# Mutating a nanobody against a Roseburia PqqD family protein

The target is a PqqD family protein from Roseburia: MQKNRYQLRCAAGKYWLLDMEQDGETYRPPLMLNESGAYIFRQYMAGNTADKIAEELATMYGGIADDMRTDVMQFIRQMELQGIL

The starting nanobody, numbered sequentially rather than by an antibody scheme: EVQLLESGGGEVQPGGSLRLSCAASGFTVGLYYMSWYRQAPGKQREWVSVISSAGETEYAESVKGRFTISRDNAKNTLYLQMSSLRAEDTAVYYCAKAKTFFVPVEFGYWGQGTLVTVKP

The two are predicted to dock like this:
Amino acid sequence: MQKNRYQLRCAAGKYWLLDMEQDGETYRPPLMLNESGAYIFRQYMAGNTADKIAEELATMYGGIADDMRTDVMQFIRQMELQGIL
Amino acid sequence: EVQLLESGGGEVQPGGSLRLSCAASGFTVGLYYMSWYRQAPGKQREWVSVISSAGETEYAESVKGRFTISRDNAKNTLYLQMSSLRAEDTAVYYCAKAKTFFVPVEFGYWGQGTLVTVKP
């Protein structure tokens, strides 16, 4: 897993994933995330587990950590399938 | 499995009020952009309102000032408070979930809808 390929930037209240490895003729435009996705990406790249991230999200949003874990795991899987992680 | 179950529709007189509910399961409402759409008989489905993951709201011009979108993360439920209802608000109302945390938002999960009828 290549932890530094994508970097998250915050500008004008928006969160952008930038592919730092632009190779050859293929351009990959920035990807934008909502606040939840940005938080998950940043915490996961800092080494936090999905369980820990879910606990923190439940505190922030007023929910149940086990329910949040499903959302966290699905997003991480999506990023892996897209080559972001 | 993502499930969205709308309720609260019914018949109402012009000028009346209704509160629509969307009970969600399989995901956490507060983490995603959530929206209401409606489809009147013989018309295309049209956007009504959206609430962002950060809680920011937007409305179609035709409903602004009369409808209020909200959510209750503890109950995992999305709401649409409708007031000053008009005949043109008659439609099946659908709750919609954003597919992912990516933006621009694509709504890809829908409920079965709840019918709102405003009598002439």

All structures and binding effects described here are computed predictions, not laboratory measurements.

1. The first variant combines F27Y and S53F, and is predicted to bind more weakly than its parent, the starting design. Binder Phe27 only grazes target Asp71, while Ser53 rests against target Asn34 and hydrogen bonds to Glu35. The variant has no reliable placement on the target. A phenyl ring may be too bulky at 53, though either mutation could be responsible.

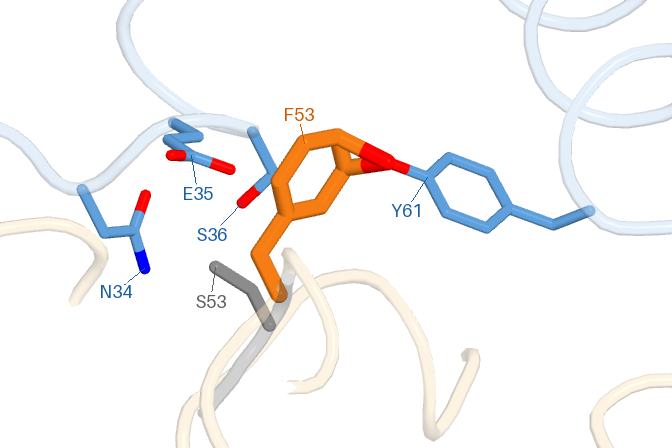
S53F beside target Asn34, Glu35, Ser36 and Tyr61, with the old side chain gray, the new one orange and target residues blue. Here and below, any dashes link polar atoms that lie close in one sampled model; some don't hold up in repeat predictions, and the text doesn't count them.

2. With L31K and Y32N, the modelled interaction gets weaker. The parent's Leu31 nestles among target Ser36, Tyr61, Met68 and Asp71, and its Tyr32 hydrogen bonds to that aspartate. The new contacts are uncertain, but lysine probably suits this partly greasy patch poorly, and asparagine may be too short to replace tyrosine.

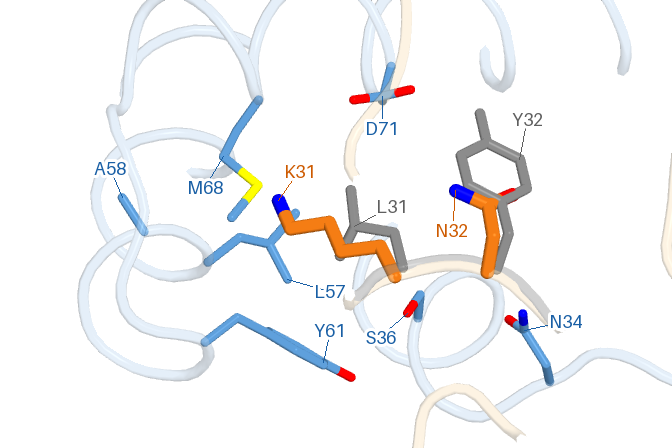
L31K and Y32N overlaid on the parent's pose, near target Ser36, Tyr61, Met68 and Asp71.

3. Pairing Y33L with F101Y lowers predicted affinity. Binder Tyr33 leans on target Asn34, while Phe101 fits against target Asn34, Ser36, Gly37, Ile40 and Phe75. No convincing complex emerges for the variant. There may be little room for an added hydroxyl at 101, or the lost ring at 33 may matter.

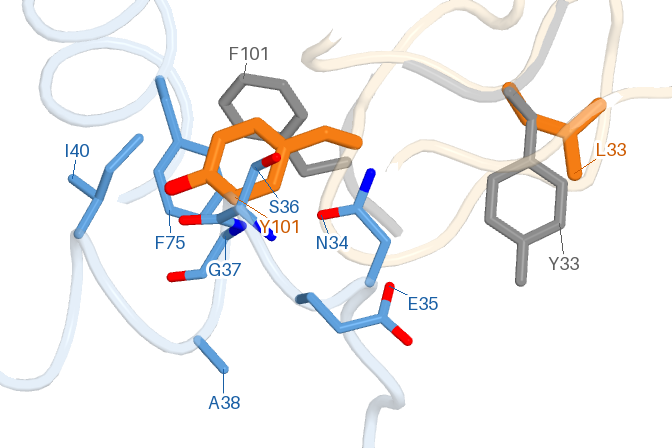
F101Y and Y33L overlaid on the parent's pose, near target Asn34, Gly37, Ile40 and Phe75.

4. S53G with F102V leaves predicted affinity about the same, so the starting design remains the parent. Glycine gives up the hydrogen bond to target Glu35. Binder Phe102 touches target Leu31, Leu33, Phe75, Gln78 and Ile84, whereas valine keeps only Leu31. That so much can go suggests the large ring is dispensable.

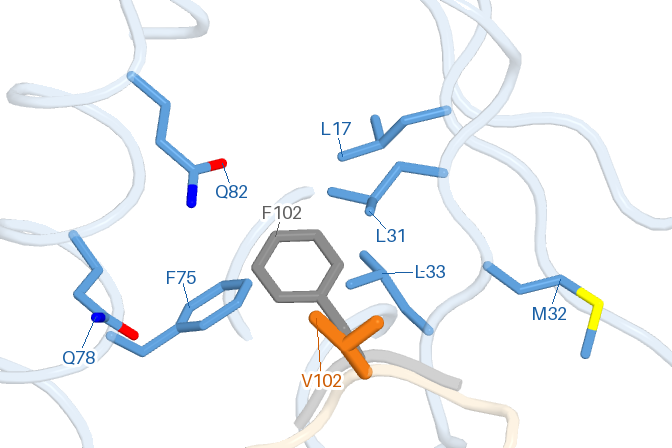
F102V with target Leu31, Leu33, Phe75 and Gln78.

5. The variant carrying F101M and F102L outperforms the parent in silico and replaces it. Binder Met101 preserves the backbone hydrogen bond with target Asn34 and the packing against Ser36, Gly37, Ile40 and Phe75. Leu102 retains only target Gln78. Flexible methionine may fit more comfortably, but the contacts do not explain the gain.

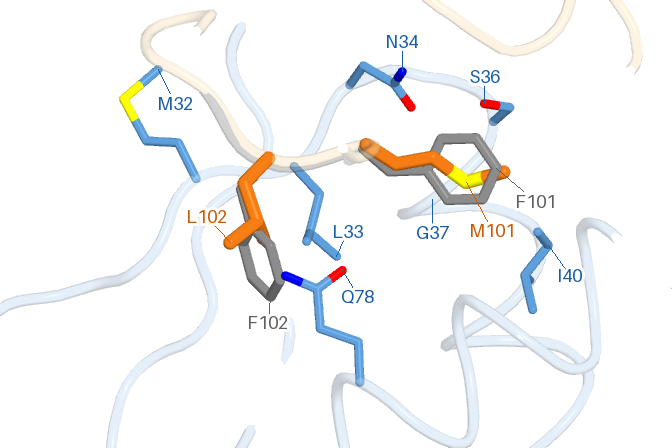
F101M and F102L among target Asn34, Ser36, Gly37, Ile40 and Gln78.

6. Adding S53D and V103I makes the modelled interaction stronger, and both carry forward. Binder Asp53 loses serine's hydrogen bond to the target Glu35 side chain, keeps the one to its backbone, and adds bonds to the backbone and side chain of Ser36. Ile103 repeats valine's contacts along target Met32 to Asn34. Aspartate often caps the start of a helix, which may help here, although its effect is not isolated.

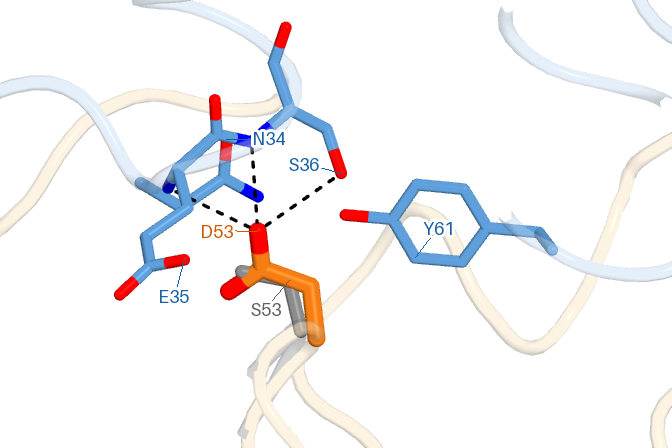
S53D next to target Asn34, Glu35, Ser36 and Tyr61.

7. L31S plus L102Y is expected to give a much weaker binder. The parent's Leu31 contacts target Ser36, Leu57, Tyr61 and Asp71, while its Leu102 now just brushes the surface around target Leu33 and Gln78. The variant cannot be placed with confidence. Since 102 has accepted several sizes, lost hydrophobic bulk at 31 seems the likelier cause.

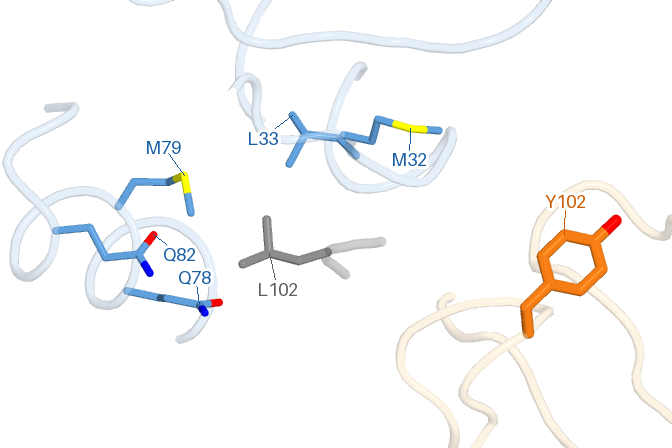
L102Y overlaid on the parent's pose, near target Met32, Leu33, Gln78, Met79 and Gln82.

8. Predicted affinity is far lower with Y32R and T100Q. Binder Arg32 replaces tyrosine's packing and hydrogen bond at target Asp71 with a salt bridge, and also bonds to Gln74. Gln100 hydrogen bonds to target Gln78, where threonine packed. These contacts look attractive and do not account for the drop, though binder Met101 does lose touch with target Ser36.

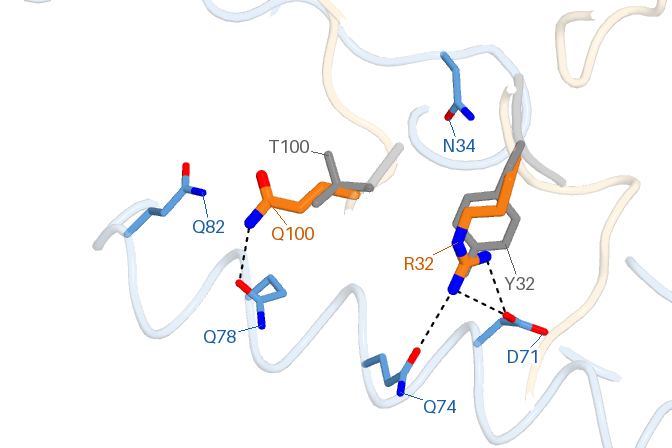
Y32R and T100Q with target Asp71, Gln74 and Gln78.

9. The D53Y and T100L variant underperforms badly in silico, with no dependable binding mode. Tyrosine removes the carboxylate that bonds to target Glu35 and Ser36, and leucine puts a larger, nonpolar group where threonine met target Gln78. As in variant 1, a ring at 53 may not fit.

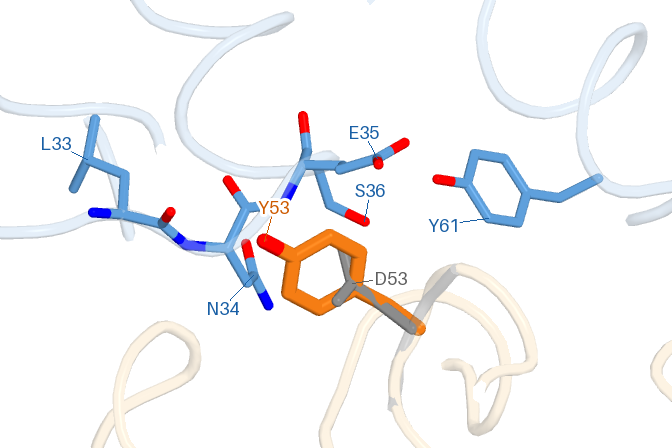
D53Y overlaid on the parent's pose, near target Asn34, Glu35, Ser36 and Tyr61.

10. Combining D53Y with T100K gives a variant predicted to bind far more weakly. Its position on the target is again unresolved. Whether the side chain replacing threonine near target Gln78 is greasy or charged, the result is alike. This points toward the shared loss of binder Asp53, without clearing either mutation at 100.

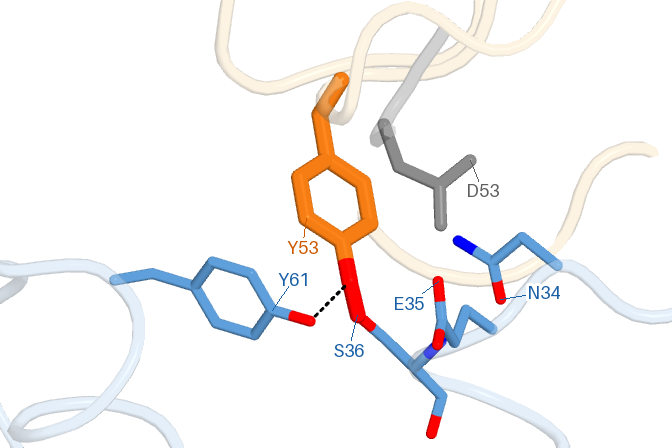
D53Y with target Asn34, Glu35, Ser36 and Tyr61.

11. F27P and T100V weaken the modelled interaction. Proline, like phenylalanine, hardly reaches target Asp71. Valine swaps threonine's hydroxyl for a methyl and largely loses contact with target Gln78, which may prefer a polar neighbor. Binder Asp53 also loses a hydrogen bond to target Ser36, and Met101 its packing there, perhaps reflecting shifted loops.

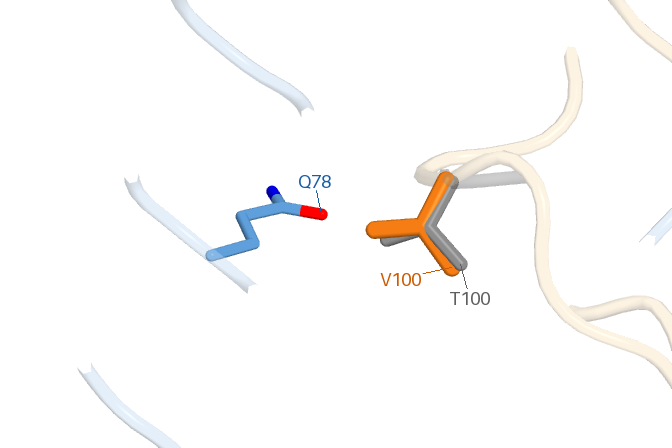
T100V beside target Gln78.

12. With Y33F and D53R, the nanobody is expected to be a far weaker binder. Phenylalanine keeps the ring that lay against target Asn34, while arginine replaces the short carboxylate bonded to target Glu35 and Ser36. No trustworthy complex results. A positive charge near Glu35 might seem helpful, but size and hydrogen bond geometry probably matter more.

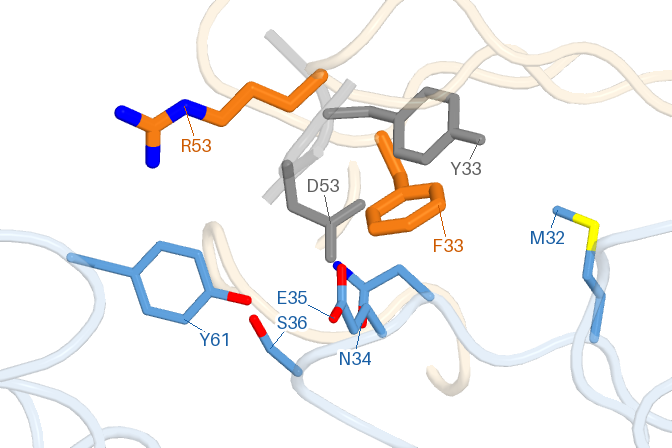
D53R and Y33F near target Met32, Asn34, Glu35 and Ser36.

13. D53Q together with M101Q sharply lowers predicted affinity and leaves the binding mode uncertain. At 53, glutamine is neutral and longer than the aspartate that engages target Glu35 and Ser36. At 101, it brings a polar amide to where methionine meets target Ile40 and Phe75. Either mismatch could explain the loss.

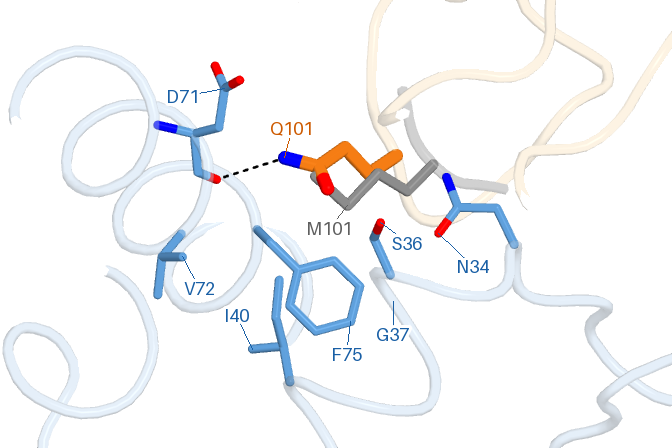
M101Q among target Asn34, Ser36, Gly37, Ile40 and Phe75.

14. The single mutant G30L is predicted to bind more tightly and becomes the parent. Binder Gly30 scarcely reaches target Ser36 and Tyr61, whereas leucine lies against the Tyr61 ring. Binder Asp53 also gains a hydrogen bond to target Asn34. Here the credit belongs to one mutation, probably because it covers hydrophobic surface that glycine leaves unused.

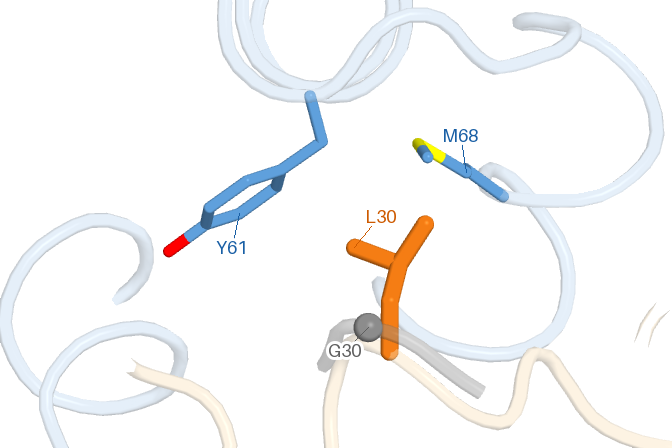
G30L beside target Tyr61 and Met68.

15. The modelled interaction gets much weaker with L31I and I103E. Binder Ile31 loses leucine's contact with target Tyr61 and its backbone hydrogen bond to Ser36. Glu103 keeps the contacts along target Met32 to Asn34 and adds a salt bridge to Lys14. Isoleucine's branching may fit poorly at 31, and partly burying a charge at 103 may cost more than the bridge returns.

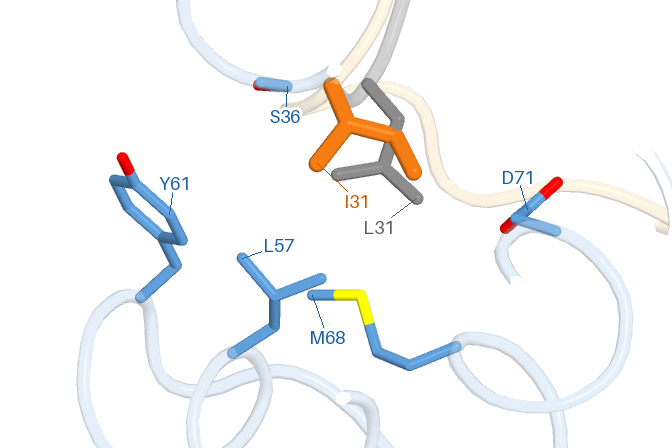
L31I among target Ser36, Leu57, Tyr61, Met68 and Asp71.

16. S52T with T100S raises predicted affinity, and both mutations are kept. Neither residue at binder position 52 steadily touches the target. Ser100 hydrogen bonds to target Gln78 in place of threonine's packing. Nearby, binder Leu102 gains target Leu31, and binder Pro104 takes over packing on target Met32 and Leu33 from Ile103, while Asp53 loses its bond to target Asn34. The smaller serine may let CDR3 resettle, though Thr52 could contribute indirectly.

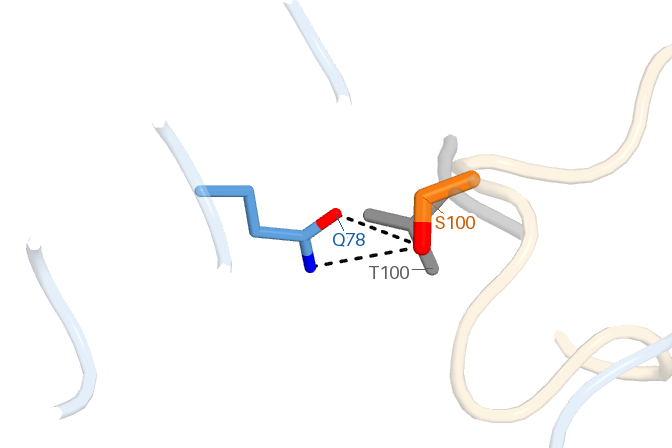
T100S beside target Gln78.

17. A54G performs about the same in silico, and the parent stays. Binder Ala54 rests against target Glu35, while glycine only skims it, and binder Glu56 now comes close to that like charge. Neither difference appears to matter much.

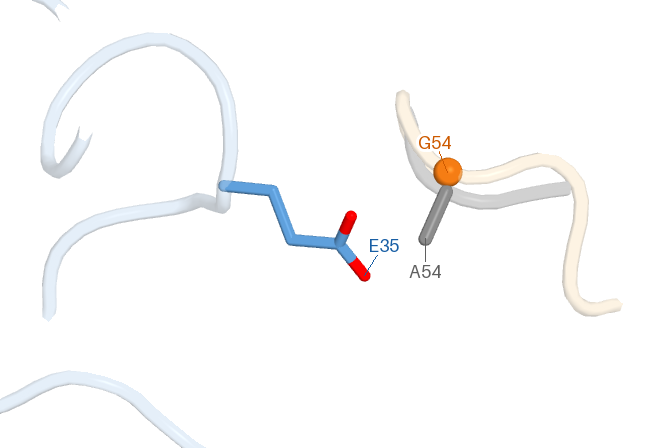
A54G beside target Glu35.

The best design overall is variant 16, which carries G30L, S52T, S53D, T100S, F101M, F102L and V103I. It has a confidently modelled interface and is predicted to bind far more tightly than the starting nanobody.

Its sequence is: EVQLLESGGGEVQPGGSLRLSCAASGFTVLLYYMSWYRQAPGKQREWVSVITDAGETEYAESVKGRFTISRDNAKNTLYLQMSSLRAEDTAVYYCAKAKSMLIPVEFGYWGQGTLVTVKP

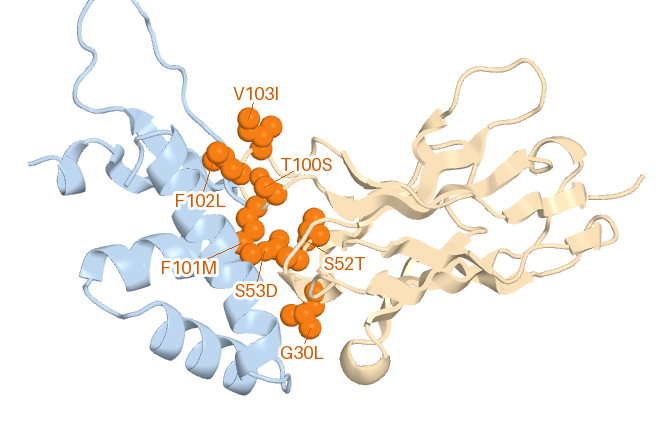
The final complex, with the target pale blue, the binder pale orange and side chains that differ from the start as orange spheres.

Against this target, the predictions favor a binder that engages with all three loops. In CDR1, they favor leucines at 30 and 31 over target Tyr61 and Met68, with binder Thr28 and Tyr32 hydrogen bonding to target Asp71. In CDR2, position 53 does best as a short aspartate, bonded to the helix start at target Glu35 and Ser36. In CDR3, they favor a small polar serine at 100 facing target Gln78, hydrophobic methionine at 101 against target Ile40 and Phe75, and nonpolar residues from 102 to 104. Backbone hydrogen bonds from binder 101 and 103 to target Asn34 and Met32 anchor that loop.

The predictions disfavor long or aromatic side chains at 53, polar ones at 101, long or nonpolar ones at 100, and replacing binder Leu31 or Tyr32. New salt bridges from 32 or 103 appear only in variants with much lower predicted affinity. Because most mutations come in pairs, these preferences are inferences, and leucine at 30 is the only predicted gain shown on its own.